The target is a DUF3293 domain-containing protein from Niveibacterium.

Target sequence: MISVADSTLPASLIEAYRSARYRILAPLSLTLQIDQPEPALTKLLNAHGSAAIVTAVNPGSRLLGAEENAQRLAALRRVVAEHGVAAWPARGESPLGEWPDEESLFLPGASHAFARTLAESFGQNAFVAIAHDLTPRLILLR

Starting minibinder sequence: SFVEEFEFATEEEVEELEEEVAELQIELLDKLAKYKDPKKLSVEFSGKEEDFVKLSPKQQLAFRYMMMKEMIEALNQ

Here is the predicted structure of the unmutated complex.
Amino acid sequence: MISVADSTLPASLIEAYRSARYRILAPLSLTLQIDQPEPALTKLLNAHGSAAIVTAVNPGSRLLGAEENAQRLAALRRVVAEHGVAAWPARGESPLGEWPDEESLFLPGASHAFARTLAESFGQNAFVAIAHDLTPRLILLR
Amino acid sequence: SFVEEFEFATEEEVEELEEEVAELQIELLDKLAKYKDPKKLSVEFSGKEEDFVKLSPKQQLAFRYMMMKEMIEALNQ
Repeated sequence: MISVADSTLPASLIEAYRSARYRILAPLSLTLQIDQPEPALTKLLNAHGSAAIVTAVNPGSRLLGAEENAQRLAALRRVVAEHGVAAWPARGESPLGEWPDEESLFLPGASHAFARTLAESFGQNAFVAIAHDLTPRLILLR
Repeated sequence: SFVEEFEFATEEEVEELEEEVAELQIELLDKLAKYKDPKKLSVEFSGKEEDFVKLSPKQQLAFRYMMMKEMIEALNQ
């Protein structure tokens, strides 16, 4: 795990990730924030241990076109399905609208090791890990 | 389909569905907590969840309702 002090990412980018709203869209409707416990996840996490939010779009936080991002998200969905892991539609949202909404997947029951591998293989700077303490944690990959 | 038609729902119908969805969310979480098998977290849903973000807010609510109903029914088997 890379600490903020050891990261090569700009501090402003890390802050953007931390301030984002991480929405689970369906079947559940929940909004998650980094370092803010979400009690609604109690039963899910008690039963399944862990969850994660991973995206494939805009690798390295470089905006790509809609078609390329759709292809990347479809590839992520395929890899997740091949490993027997559930994926629920999710979306990263800027609180002030300073960047466009970013499609992602909420992976209930996914191990954080699997989620890290997914995020790395899709060129992401970070992913979100949620453990039994119900608190989303930003995990930096650089 | 119900999702498509719900675009024309009144504010009252939206509020009623929001209440039903909130109750279904509690029920769904209770049922999901009973299963250790991660395959039970997957949804066999007739709609295309990858199209969710293109739906209007009313249609998203209707989509969530249908998805939860189908998932709960499957888990009741």

All structures and binding changes described here are computational predictions, with no measurement to confirm them.

## Round 1: positions 28 and 63

The binder changes from L to M at position 28 and from F to Q at position 63, which together are expected to help. In helix 2, M28 keeps the leucine's contact with target P27 and also reaches target L28. In helix 4, Q63 gives up the ring's contact with target A26. Flexible methionine may fit this nonpolar patch better, though the round cannot separate the mutations. Both carry forward.

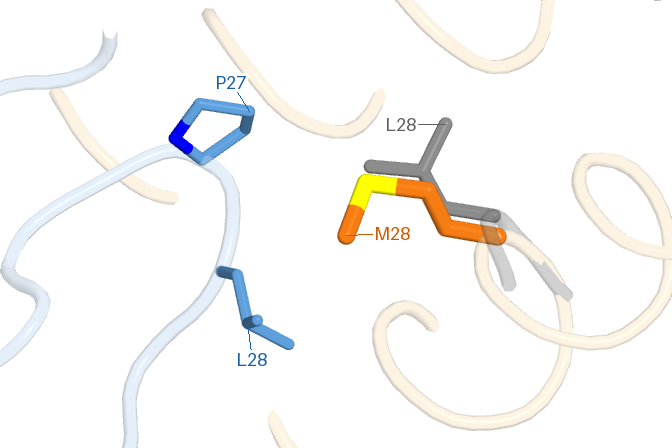
L to M at position 28 beside target P27 and L28, with the old side chain gray, the new one orange and target residues blue. Each close-up shows one of several predicted models, with close polar atoms joined by dashes; the text goes by what most predictions agree on, which may be fewer bonds.

## Round 2: positions 33 and 45

A to G at position 33, with F to Q at position 45, is expected to make little difference. Glycine only grazes target K43, where alanine rested, and glutamine loses the ring's contact with target P27. New contacts from binder L32 and E49 may compensate. Neither mutation is kept.

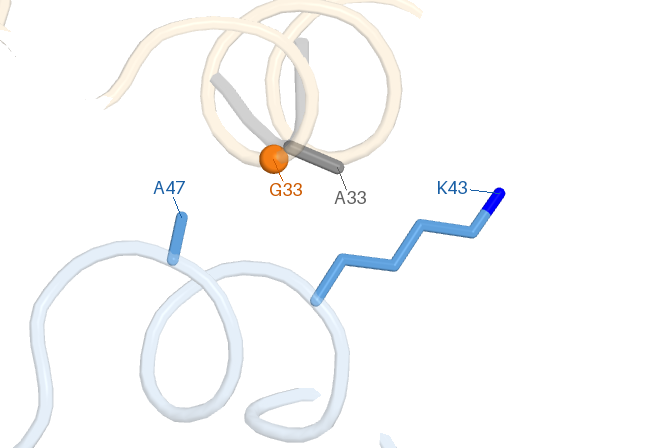
A to G at position 33, with target K43 and A47.

## Round 3: position 52

Changing F to H at position 52 is expected to hurt badly. In the best design so far, this loop phenylalanine lies against target L25, A26 and P89. The variant cannot be placed reliably, so its contacts are unknown, but a smaller, polar ring probably suits that nonpolar surface poorly. F52 stays.

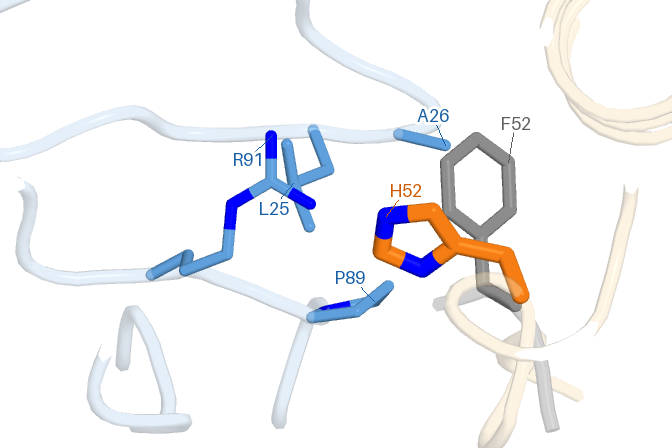
F to H at position 52, overlaid on the earlier pose, with target L25, A26, P89 and R91.

## Round 4: positions 37 and 68

D to M at position 37 and M to F at position 68 are together expected to hurt greatly. Loop residue D37 hardly meets target H48, whereas methionine reaches target A86 and P108, and position 68 still touches target P27. However, the binder shifts, losing its Q25 hydrogen bond and its M28 contacts. The new contacts seem a poor trade, and the pair is dropped.

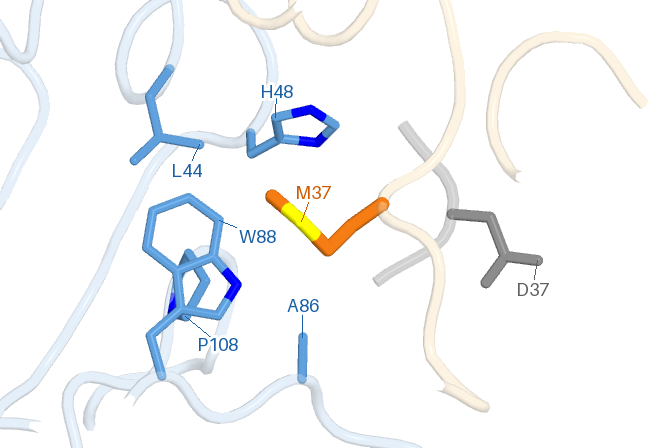
D to M at position 37 near target H48, A86 and P108, with the old binder overlaid on the new pose.

## Round 5: position 53

V to F at position 53 is expected to help. Valine in this loop touches only target E103, while phenylalanine also reaches L25, L73, P89 and A90. The larger ring appears to fill a mostly hydrophobic pocket beyond valine's reach. F53 joins M28 and Q63 in the best design so far.

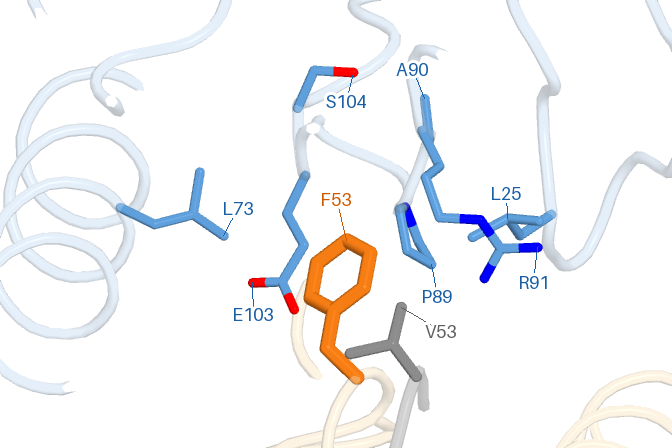
V to F at position 53, with target L25, L73, P89, A90 and E103.

## Round 6: positions 42 and 43

Helix 3 takes S to Q at position 42 and V to A at position 43, a pair expected to hurt severely. Serine hydrogen-bonds to target H48 and, through backbone, to W88. The longer glutamine instead bonds to the backbone of target G84 and touches V85 and A86, the residues valine covered. Alanine makes no lasting contact. Either loss could matter, and both mutations are discarded.

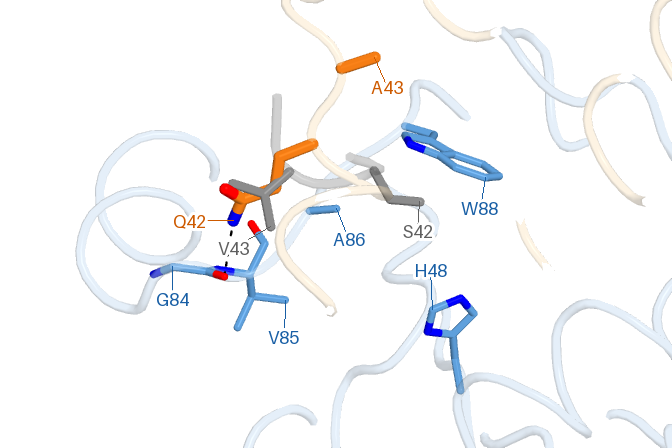
S to Q at position 42 and V to A at position 43, with target H48, G84, V85, A86 and W88.

## Round 7: positions 64 and 68

R to Y at position 64, combined with M to Y at position 68, is expected to hurt a great deal. R64 hydrogen-bonds to the backbone of target L25 and lies along A26 and S29, while M68 touches target P27. The variant has no dependable placement. Rigid rings may crowd a loop that flexible side chains can follow, so the originals remain.

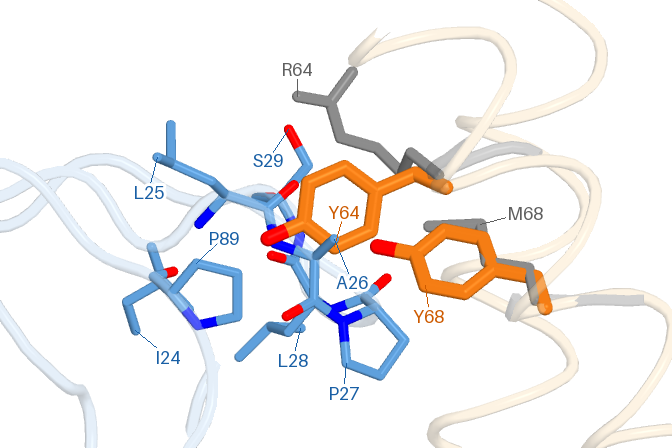
R to Y at position 64 and M to Y at position 68, overlaid on the earlier pose, with target L25, A26, P27 and S29.

## Round 8: position 49

On its own, E to M at position 49 is expected to hurt. The loop glutamate rests against target P89, whereas methionine leaves it and makes only a backbone hydrogen bond to target R77. Losing negative charge near that arginine might matter, although no salt bridge is seen. E49 is retained.

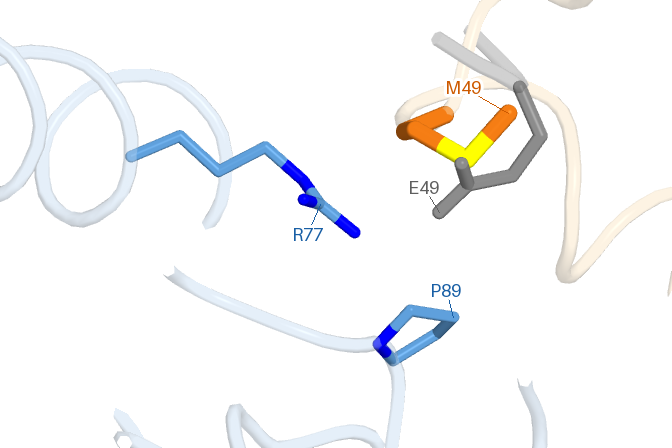
E to M at position 49, with target R77 and P89.

## Round 9: positions 49 and 68

With E to Q at position 49 and M to S at position 68, the change is expected to hurt substantially. Glutamine moves from target P89 to R77. Serine hydrogen-bonds to the backbone of target P27, but probably cannot replace methionine's nonpolar cover of the proline. The blame cannot be divided, and neither is kept.

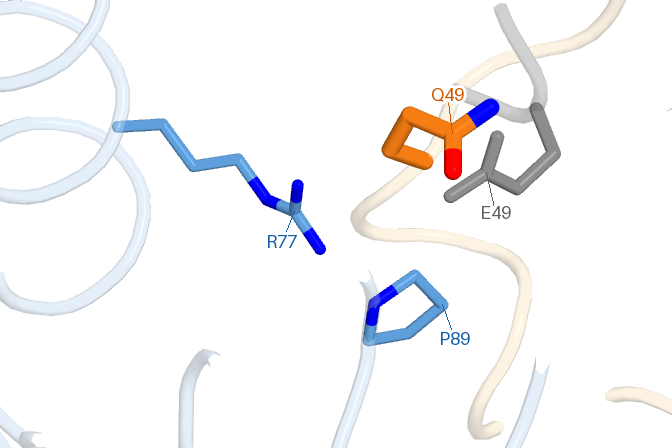
E to Q at position 49, with target R77 and P89.

## Round 10: position 63

Reverting Q to F at position 63 is expected to leave binding about the same. The ring regains target A26, but binder M67 loses it, so one contact seems simply to replace another. Q63 stays.

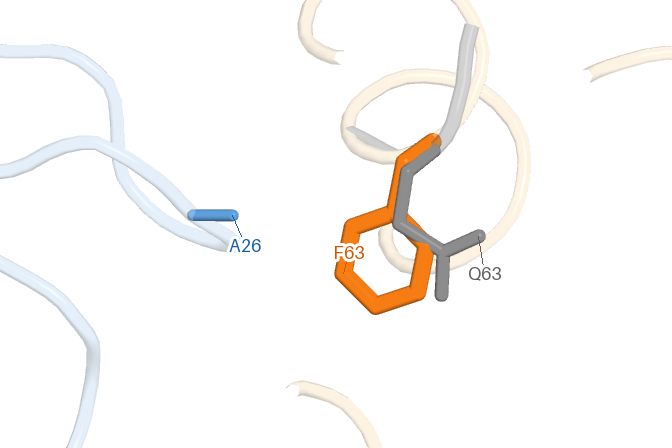
Q to F at position 63, with target A26.

## Round 11: position 67

No real change is expected from M to I at position 67. The shorter, branched side chain in helix 4 keeps target P27 and lets go of A26. Binder M68 also leaves P27, while M71 gains target W88, so these neighbors may share the work. M67 remains.

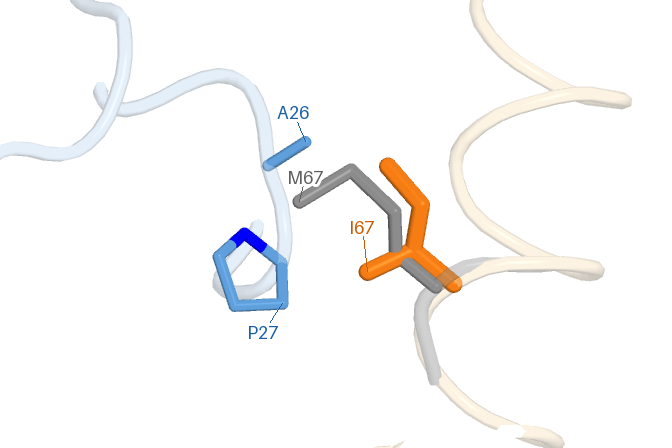
M to I at position 67, with target A26 and P27.

## Round 12: positions 21 and 53

V to I at position 21, alongside F to N at position 53, is expected to hurt. Position 21 has no stable target contact either way. Asparagine hydrogen-bonds to target R91 and E103 but abandons L25, L73, P89 and A90. Polar bonds at the rim probably do not repay an emptied pocket. The pair is set aside.

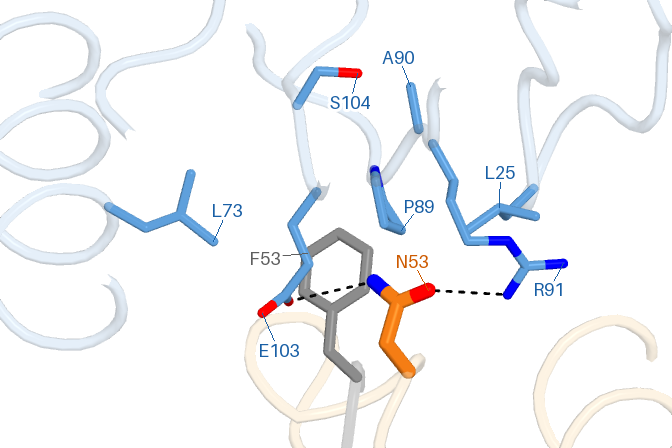
F to N at position 53, with target L25, L73, P89, A90, R91 and E103.

## Round 13: positions 30 and 53

Pairing D to A at position 30 with F to V at position 53 is expected to hurt. Alanine cannot form the aspartate's salt bridge to target K43, and valine again reaches only target E103. Round 5 suggests that losing the ring accounts for at least part of the cost. D30 and F53 stay.

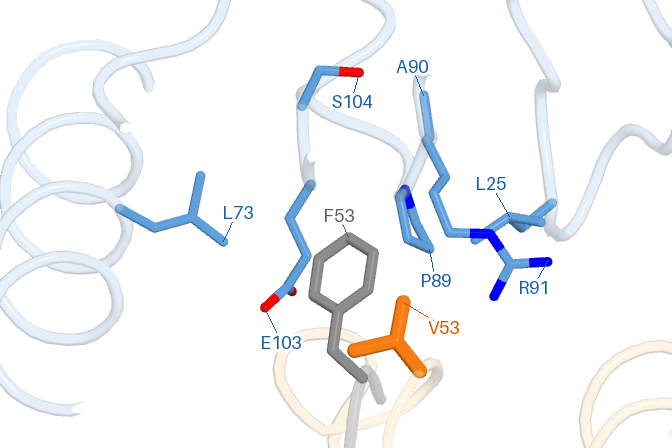
F to V at position 53, with target L25, L73, P89, A90 and E103.

## Round 14: position 28

Returning from M to L at position 28 is expected to hurt sharply. Leucine touches target P27 and L28, while methionine now touches only P27, so local contacts do not explain the result. Together with round 10, it points to M28 as the likely source of the gain in round 1. M28 is kept.

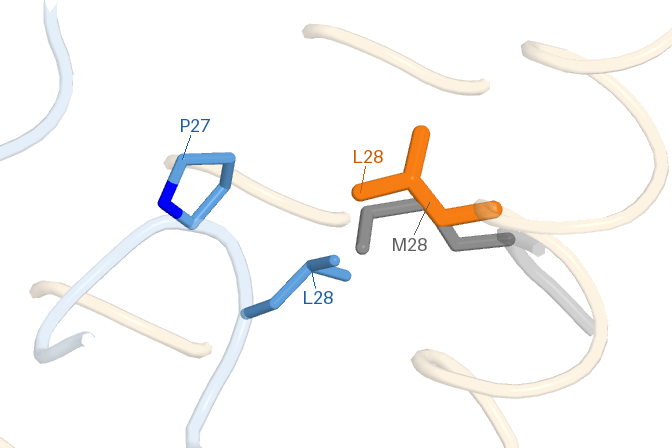
M to L at position 28, with target P27 and L28.

## Round 15: position 25

Q to M at position 25 is expected to hurt heavily. Both side chains extend from helix 2 against target L28 and S29, but only glutamine hydrogen-bonds to the S29 backbone. With size and packing so similar, that bond is the likely difference. Q25 remains.

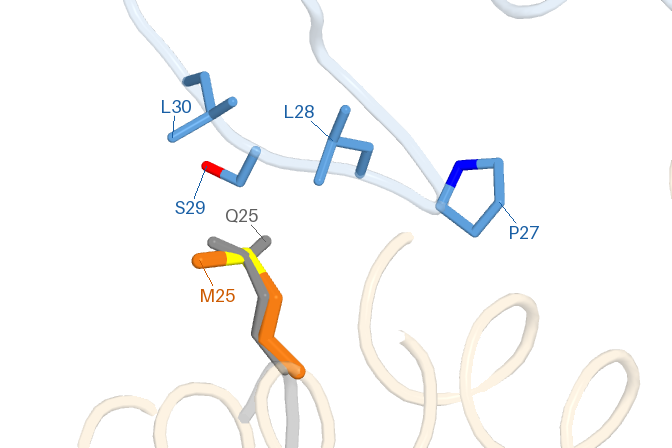
Q to M at position 25, with target L28 and S29.

## Round 16: positions 28 and 49

The combination of M to S at position 28 and E to Q at position 49 is expected to hurt. Little serine loses target P27 and only brushes target L28. Glutamine keeps target P89 this time but lacks the charge, and the binder's D30 salt bridge also disappears. Either mutation could be responsible, and neither carries forward.

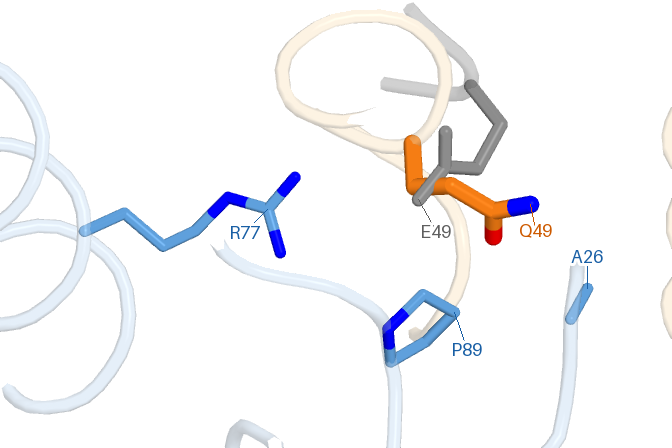
E to Q at position 49, with target A26, R77 and P89.

## Round 17: position 42

S to I at position 42 is expected to hurt considerably. Isoleucine still touches target H48 and W88, but the hydrogen bonds to both vanish, as they do with glutamine in round 6. The site seems to need a small hydrogen-bonding side chain, so S42 stays.

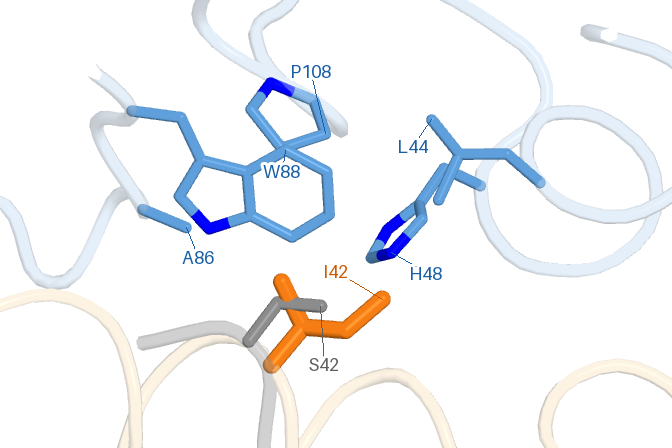
S to I at position 42, with target H48 and W88.

## Round 18: positions 29 and 30

L to V at position 29 and D to Q at position 30 are jointly expected to hurt a lot. The shorter valine trades target L28 and L44 for K43, and neutral glutamine loses the salt bridge to that lysine. Helix 2 thus gives up both hydrophobic and charged contacts, either of which may explain the drop. Both mutations are rejected.

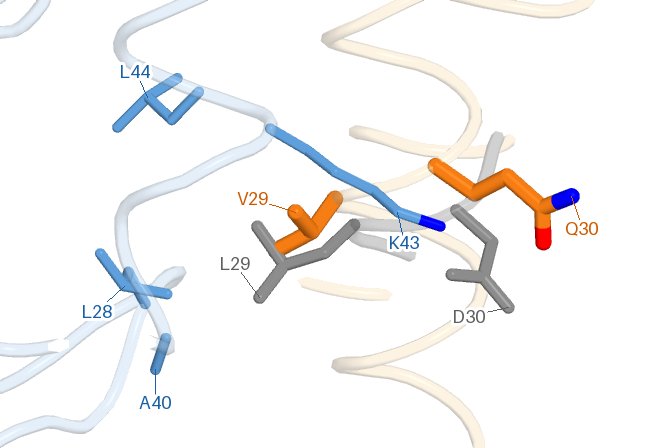
L to V at position 29 and D to Q at position 30, with target L28, K43 and L44.

## What the predictions favor

The best design overall comes from round 5 and carries L to M at position 28, V to F at position 53 and F to Q at position 63. It is predicted to bind far better than the start, with a confidently modelled interface.

Final sequence: SFVEEFEFATEEEVEELEEEVAELQIEMLDKLAKYKDPKKLSVEFSGKEEDFFKLSPKQQLAQRYMMMKEMIEALNQ

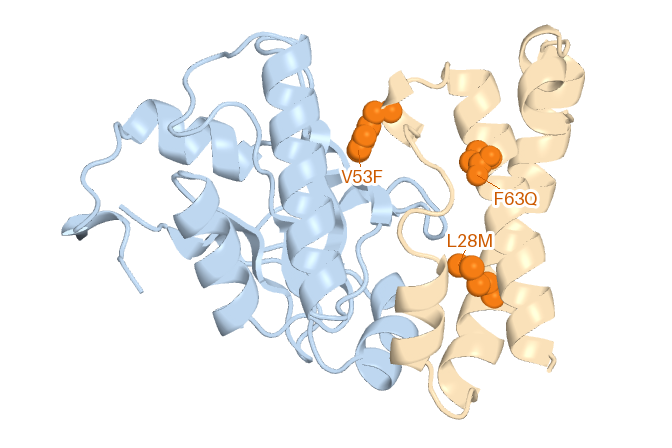
The final complex, with the target pale blue, the binder pale orange and side chains that differ from the start as orange spheres.

The predictions favor phenylalanines at binder positions 52 and 53, over the nonpolar surface around target L25 and P89, and methionine at 28 against target P27. They also favor specific polar partners: Q25 for the backbone of target S29, and the small S42 for target H48 and W88. E49, beside target P89, is preferred over methionine.

Evidence from paired mutations is less direct, but supports keeping binder L29 and V43 for hydrophobic contact, D30 for target K43, R64 for the target L25 backbone and M68 for target P27. Positions 33, 45, 63 and 67 tolerate the changes tried.

The predictions argue against polar replacements at 52 or 53, a small side chain at 53, bulk at 42, and trading the hydrogen bonds at 25 or 42 for hydrophobic contact alone.